The binder covered a broad surface of a bacterial Nudix hydrolase domain-containing protein, running from a basic loop, along an exposed strand edge, to patches of aromatic and aliphatic side chains.

Target sequence: MMKFNLELKQLIQDRLEREDWMDFSHLALKPAAVALVVTCKPGSDEPCLLLTRRAVHLKRHAGQYAFPGGKLDPGETIEAAALRECEEEIGLELQETSVLGRLDDFATRSGFCISSRVVWCPHPEMLNPDSREVEKVFSIPFEELRDPEIDERMLKLEDQQTIGFSLLLPSIGHQVFAPTAAILYQFREVVLFGRMTRVHDLEQPRFTWK

Starting minibinder, 70 residues: FKPGEILDFEVYAVFRANGEEYWFLYVFQADSDDDLEAKMDEIHQKVKAWAEEEGLPFSPDDVSYQIHRF

The two are predicted to dock like this:
């Protein structure tokens, strides 16, 4: 059973210390950053990953399950964007020294390059979601992500040349779709199991704009 | 939306009928809240039309959406 401590922090840093990450910064894609915040609940040593359900103001109710994140501001680094969005959306004031590493870039069908940064948060009590941007923050236990039967909670769809990916998360009580689900799955594989798994092909757009 | 801004969206529409789950992925741009709402209404009607062509029972409560905006 993993515990939220300095040994885990070091393990994560070691597993993210690689030179072969997929880098899509050379593509004509719009840059975005997300923060994979590793923390625990106050009073607990069970490690978890934070995920938000963003506030969506549409007549038809639509959910957006996403890591803290968004577009880069002009001249902004990926690290700065990820940390700024953490503060804006969920109130976590973290320094760049909190960044433990990265995962592969993920190209979305909407034309974004999502760059992920894994971030260590030793102060979960500072969590303070902005209700105008975030409806709810979920703490996904590492043990849920490490579930050896996670394949039974995954669904891949290939329909009309569309590839989609979802992952059912019991702690959320809902499925989550790519790109979030793909990044979540890579986090599990690389960070929690030390594997070399790629996820870039879990979303391959084929449709024209309307 | 900021003035003159065009945003990109990915929307999964999930339709459930007869114990089965059907996914639809739409990618589009919108330039206002009204334009976005119009696009979401269009997606809803496409799912409804598809369900009717397949002879599946359709209720608006059987469709849910996950939207990704950056």
């Amino acid at each position: 059973m993993m515990k939220f401590n300095l040994e885990l922090k070091q393990l994560i840093q070691d597993r993210l210390e690689r030179e072969d990450w997929m880098d899509f910064s050379h593509l004509a894609l719009k840059p975005a950053a997300v923060a994979l915040v590793v923390t625990c609940k106050p009073g607990s040593d069970e490690p978890c990953l934070l995920l938000t359900r963003r506030a969506v103001h549409l007549k038809r109710h639509a959910g957006q399950y996403a890591f803290p994140g968004g577009k880069l501001d002009p001249g902004e680094t990926i690290e700065a964007a990820a940390l700024r969005e953490c503060e804006e959306e969920i109130g976590l004031e973290l320094q760049e020294t909190s960044v433990l590493g990265r995962l592969d870039d993920f190209a979305t069908r909407s034309g974004f390059c999502i760059s992920s940064r894994v971030v260590w948060c030793p102060h979960p009590e500072m969590l303070n979601p902005d209700s105008r941007e975030v409806e709810k923050v979920f703490s996904i236990p590492f043990e849920e992500l490490r579930d050896p039967e996670i394949d039974e909670r995954m669904l891949k769809l290939e329909d009309q040349q569309t590839i989609g990916f979802s992952l059912l998360l019991p702690s959320i009580g809902h499925q989550v779709f790519a790109p979030t689900a793909a990044i979540l799955y890579q986090f599990r594989e690389v960070v929690l199991f030390g594997r070399m798994t790629r996820v870039h092909d879990l979303e391959q757009p084929r449709f024209t704009w309307k | 939306f900021k003035p003159g801004e065009i945003l990109d969206f990915e929307v999964y529409a999930v339709f459930r009928a007869n114990g089965e789950e059907y996914w639809f992925l739409y990618v589009f741009q919108a330039d206002s809240d009204d334009d976005l709402e119009a696009k979401m209404d269009e997606i809803h009607q496409k799912v409804k039309a598809w369900a009717e062509e397949e002879g599946l029972p359709f209720s608006p409560d059987d469709v849910s959406y996950q939207i990704h905006r950056f």

All complexes were modeled, so contacts and binding outcomes alike are predictions rather than measurements.

At the start, the binder's helix lay against the target's L58, K59 and R60, and its third strand paired with target G63. Its first two strands reached target R109, S110 and F177, while its terminal F70 rested on target F112 and I114. Every mutation below was made in the binder, on the running best, and only improvements were carried forward.

D8Y with F70H was expected to lower affinity for the target. The variant could not be placed reliably. D8 had formed a salt bridge with target K30, and F70 had covered target F112 and I114, so losing either the charge or the hydrophobic ring may have hurt.

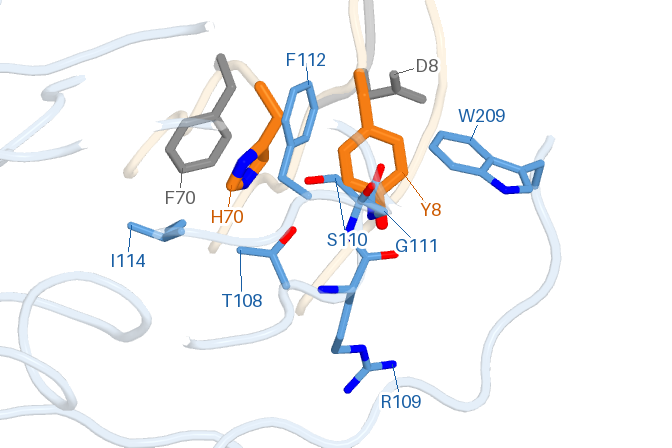
F70H and D8Y laid onto the earlier pose near target T108, F112 and I114, with old side chains gray, new ones orange and target residues blue. In every panel, a dashed line is a polar contact in that particular model; only those that persist from model to model count as bonds in the text.

Swapping in L25D and Y65T gave a weaker predicted binder, with no dependable pose. L25 had only grazed target R109 and F207, whereas binder Y65 had lain against target R60 and A62, packing that a short threonine would probably struggle to replace.

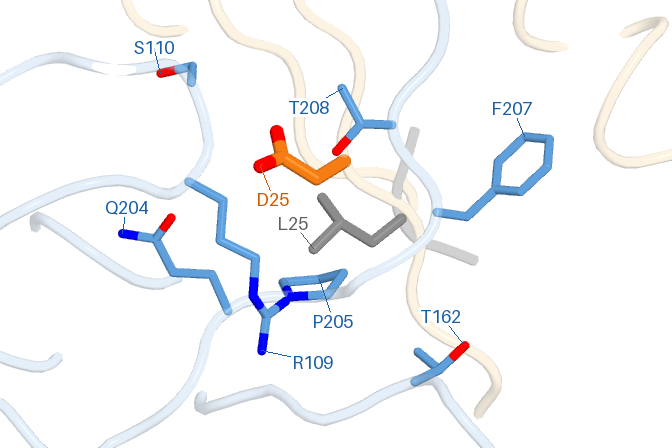
L25D near target R109 and F207.

For the R69Q and F70M variant, we expected much stronger binding than the running best's. R69 had hardly engaged the target, but Q69 made a backbone hydrogen bond to target Q64. M70 kept the packing on target F112 and I114 and exchanged T108 and K71 for A32 and G70, perhaps because a flexible chain fitted better than a ring. Both mutations were kept.

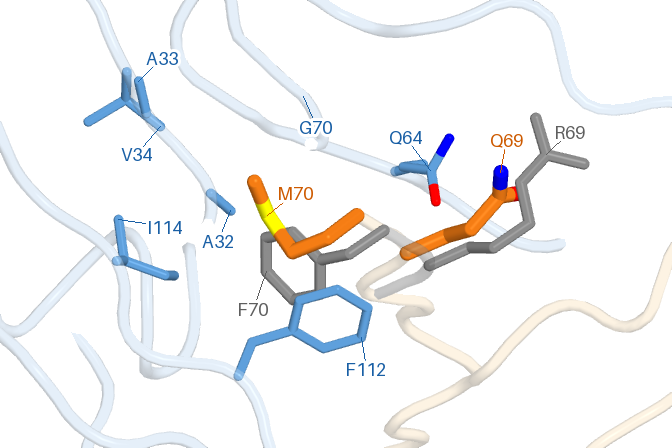
R69Q and F70M among target A32, Q64, G70, F112 and I114.

D8Y with E37T was predicted to lower affinity sharply, and no convincing complex emerged. The salt bridge to target K30 was again sacrificed. E37 had touched target L58 and hydrogen-bonded to the K59 backbone, and a β-branched threonine may also have suited the helix poorly.

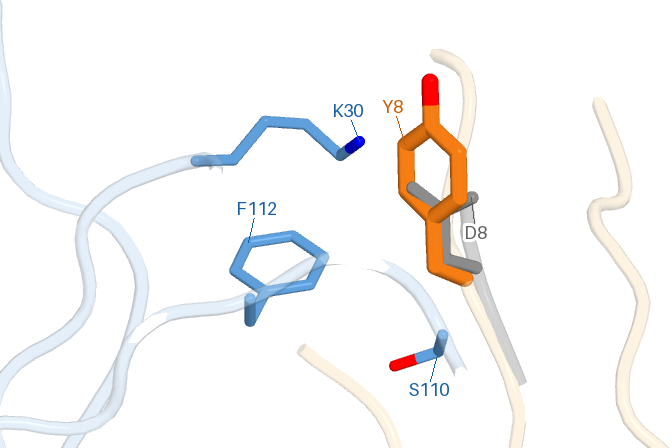
D8Y beside target K30, S110 and F112.

With E10D and W23M, the binder came out weaker in the prediction. D10 traded a salt bridge with target R109 for hydrogen bonds to S110. W23 had spread across target L155, L157, G164 to S166 and F177. Of that packing, M23 retained only target L155, and a new backbone bond to target E158 apparently did not compensate.

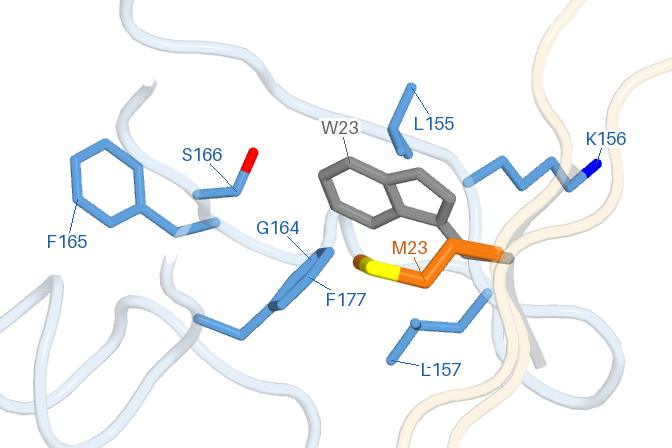
W23M near target L155, F165 and F177.

For E10N with Y26L, expected binding fell far below the running best's, and the pose was uncertain. Asparagine removed the charge that had paired with target R109. Y26 had no consistent target contact, so any cost there may have come through the binder's fold.

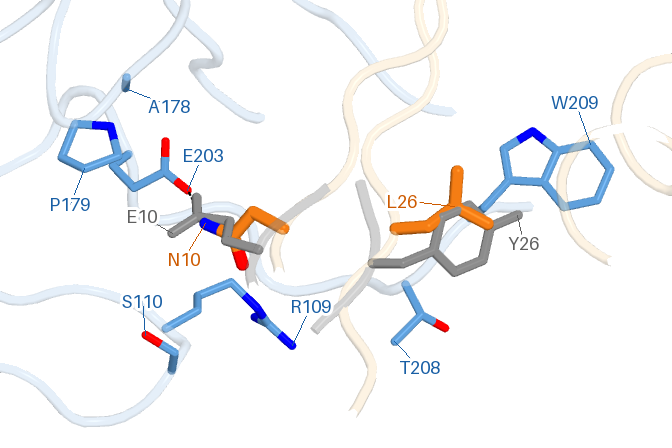
E10N and Y26L with target R109, S110 and W209.

E37N with H44E was expected to leave affinity about the same. N37 preserved the hydrogen bond to the target's K59 backbone, and E44 turned a hydrogen bond with target R60 into a salt bridge. Binder positions 37 and 40 both lost packing on target L58, possibly offsetting the better charge match. Neither mutation was kept.

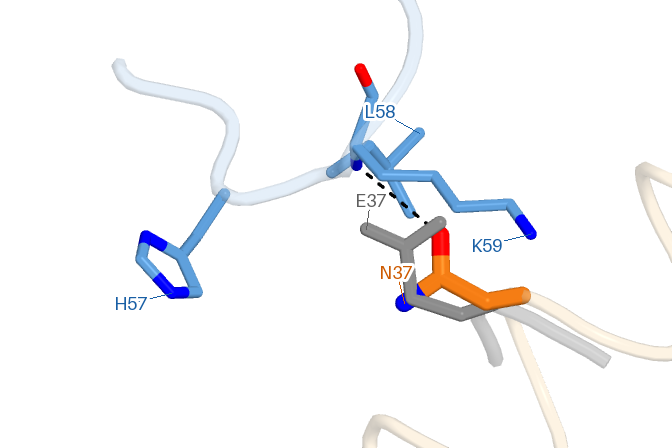
E37N beside target H57, L58 and K59.

Swapping in E37D and H68F produced a stronger predicted binder. D37 lost target L58 but still held the K59 backbone. Where H68 had packed only on target P179, F68 also reached I114, plausibly a better cover for that nonpolar patch. Elsewhere, binder E21 gained a salt bridge with target R153. The pair was carried forward.

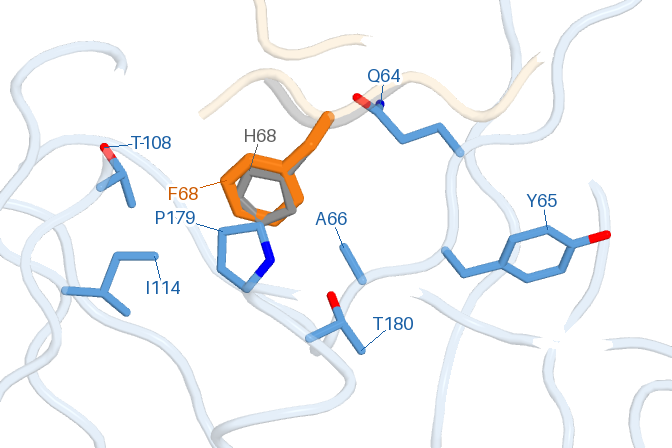
H68F near target I114 and P179.

For I6Q with W23E, we expected far weaker binding. Position 6 made no steady contact before or after. W23 had packed broadly, including on target L155, F165 and F177, whereas E23 merely brushed F177. Putting a charge in place of that large ring was the likelier cause.

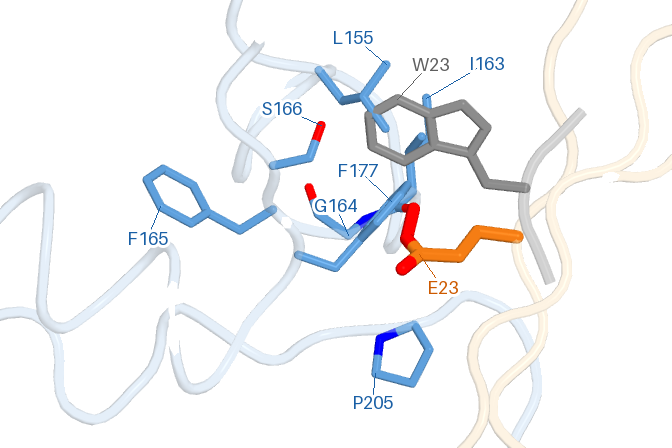
W23E near target L155, F165 and F177.

Y12F with E21L was predicted to cut affinity severely, leaving no trustworthy pose. Phenylalanine lacked the hydroxyl with which Y12 could hydrogen-bond to target E203, and leucine could not reproduce the salt bridge from E21 to target R153. Either polar loss could have mattered.

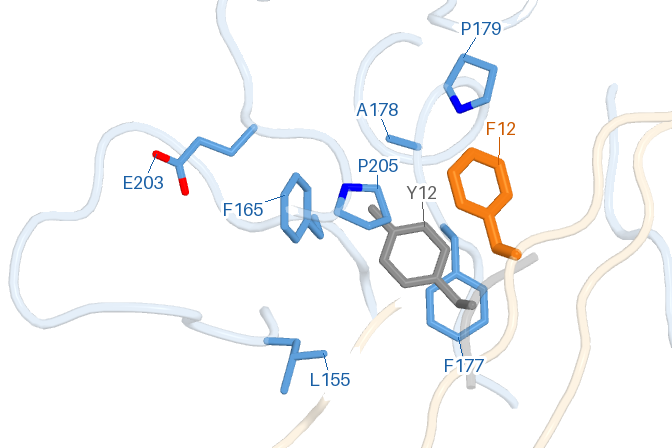
Y12F among target F177, A178 and E203.

With D37I and I67Q, the modeled binder ended up much weaker. I37 lost the hold on target K59. Q67 kept its backbone pairing with target G63 and hydrogen-bonded to Q64, but no longer packed on A62. Binder Y65 also lost its backbone bond to target G63, suggesting a loosened strand pairing.

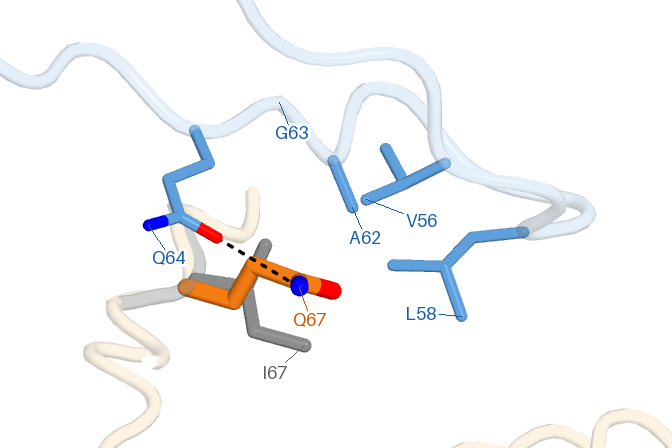
I67Q beside target A62, G63 and Q64.

For D33N with I67K, predicted binding was far weaker than the running best's. D33 had only skimmed target H57, and N33 made no lasting contact. K67 reached target L58 and hydrogen-bonded to Q64 but, like glutamine, gave up A62. This site seemed to prefer a compact hydrophobe to an extra polar bond.

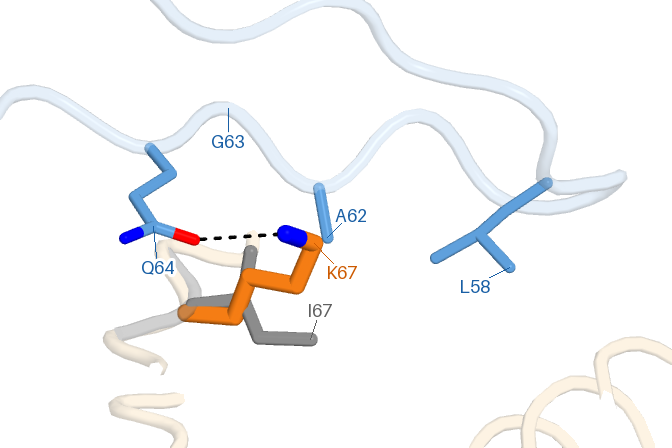
I67K beside target L58, A62 and Q64.

V27E with D37W was expected to reduce affinity greatly, and the complex could not be modeled with confidence. V27 had rested on target R109 and S110, where glutamate may have been costly to desolvate. Tryptophan may have been too bulky where D37 had met the target's K59 backbone.

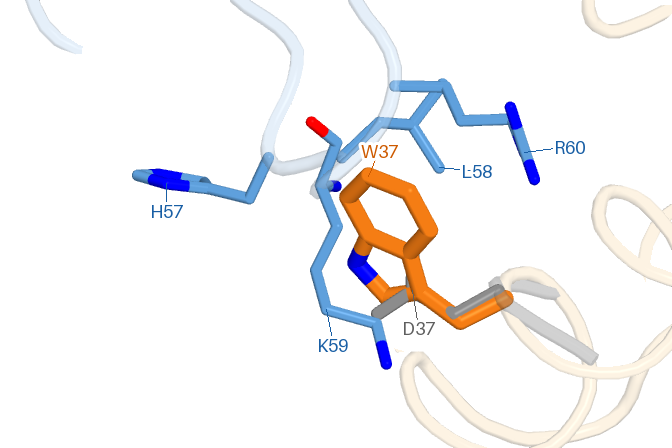
D37W laid onto the earlier pose near target L58, K59 and R60.

Swapping in L25K and M40L made the binder stronger by prediction. K25 retained leucine's packing on target R109 and L155, and added L157, a backbone bond to K156 and a salt bridge with E203. Lysine's long hydrocarbon stem and charged tip seemed to suit this mixed surface, despite the nearby positive charge of target R109. L40 packed on target R60, which M40 had only brushed. Both were retained, with their separate contributions unresolved.

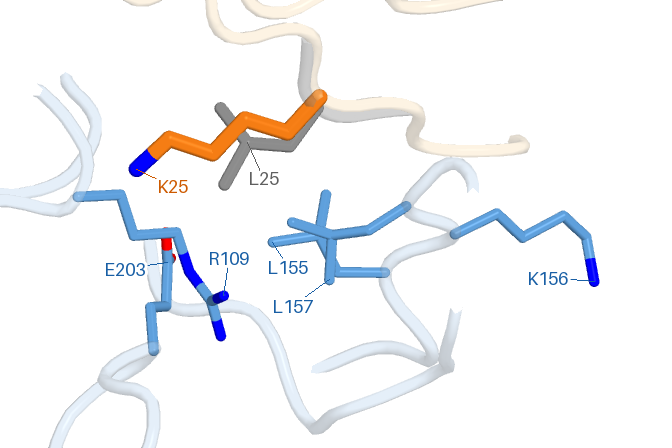
L25K among target R109, L155, K156 and E203.

For W23E with D41Q, we expected binding well below the running best's, a large loss that left no reliable pose. The tryptophan covering target L155, F165 and F177 was gone again, this time along with the salt bridge from D41 to target R60.

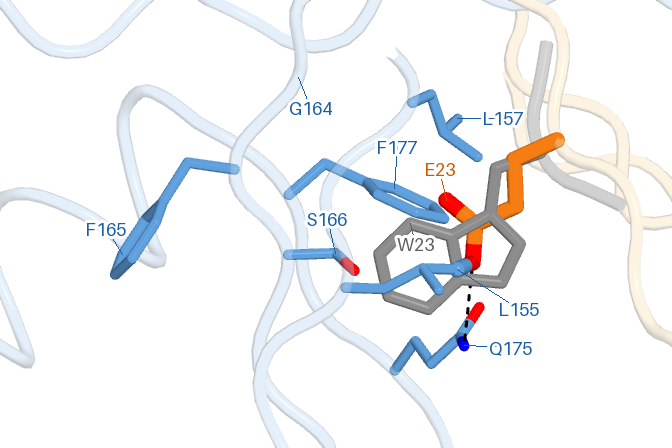
W23E with target L155, F165, S166 and F177.

Y12W with K25W was predicted to lower affinity. W12 still contacted target F177 and the A178 backbone, and W25 still packed on target R109 and L157. However, both the tyrosine's hydrogen bond and the lysine's salt bridge to target E203 disappeared, and added bulk was apparently no substitute.

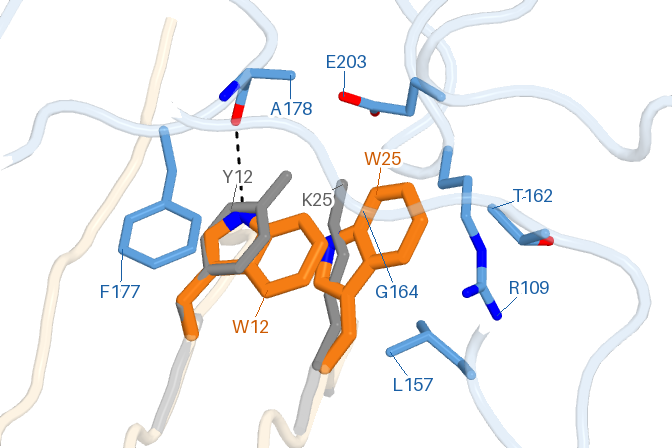
Y12W and K25W among target R109, L157, F177 and E203.

With E10D and E20P, the result was a weaker predicted binder. The shorter D10 kept hydrogen bonds to target R109 and S110 but lost the one to T108 and the packing on R109. P20 gave up the salt bridge to target R153, and proline may also have strained the second strand.

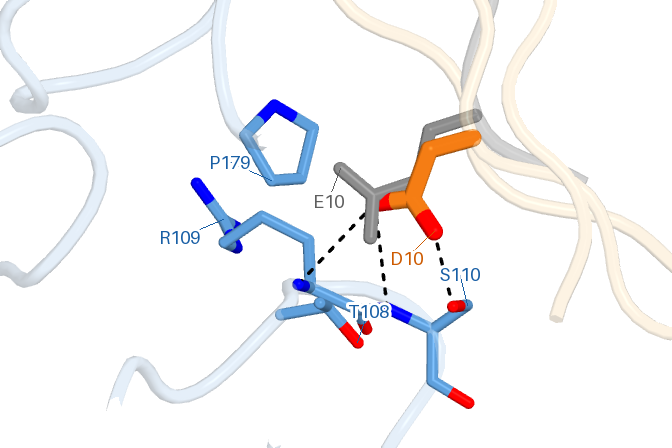
E10D beside target T108, R109 and S110.

For E21R with D37G, we expected weaker binding than the running best's. Reversing the charge at position 21 gained a salt bridge to target D151 but replaced attraction to target R153 with likely repulsion. G37 lost the hydrogen bond to target K59 and scarcely reached L58, while binder L40 came off target R60.

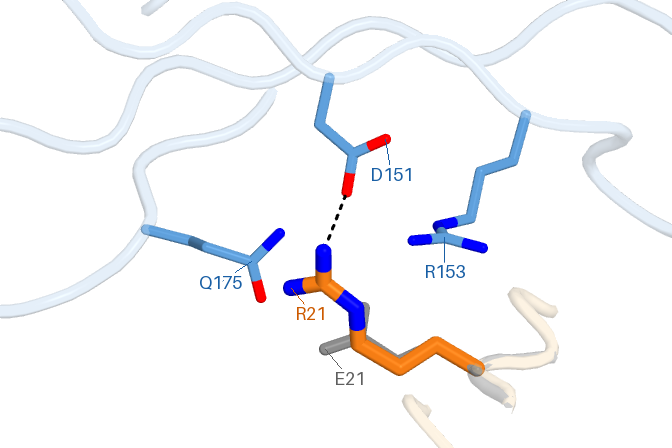
E21R near target D151, R153 and Q175.

The best design overall carried L25K, E37D, M40L, H68F, R69Q and F70M. It had a confidently modeled interface and was predicted to bind far better than the start.

Final sequence: FKPGEILDFEVYAVFRANGEEYWFKYVFQADSDDDLDAKLDEIHQKVKAWAEEEGLPFSPDDVSYQIFQM

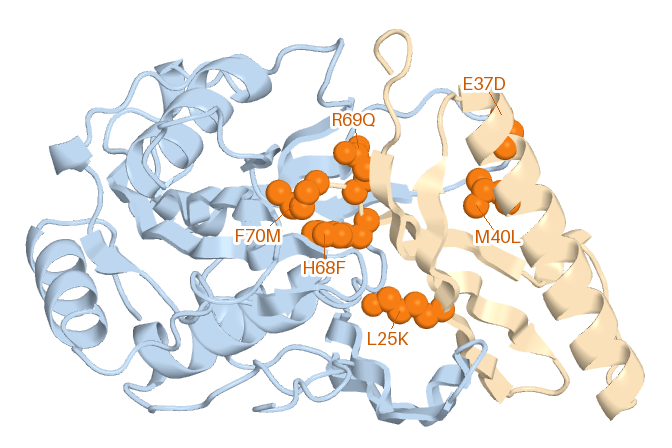
The whole final complex, with the target pale blue, the binder pale orange and side chains that differ from the start as orange spheres.

Because mutations came in pairs, the preferences at single positions remain inferences. The predictions favored a third strand paired with target G63 and furnished with nonpolar side chains: isoleucine at 67 against target A62, phenylalanine at 68 over target I114 and P179, and, following Q69, a flexible methionine at 70 against target A32 and F112. They also favored a large aromatic at binder position 23, spread over target L155, F165 and F177.

Around these anchors, the models preferred matched polar groups: binder Y12 and K25 toward target E203, a full-length glutamate at 10 along target T108 to S110, and acids at 8, 20, 21 and 41 facing target K30, R153 and R60. On the helix, they favored leucine at 40 together with a hydrogen-bonding side chain at 37, where aspartate, glutamate and asparagine all reached the target's K59 backbone. The changes to avoid, on these predictions, were shrinking or charging W23, making position 67 polar, putting a hydrophobe or glycine at 37, and trading polar partners for bulk.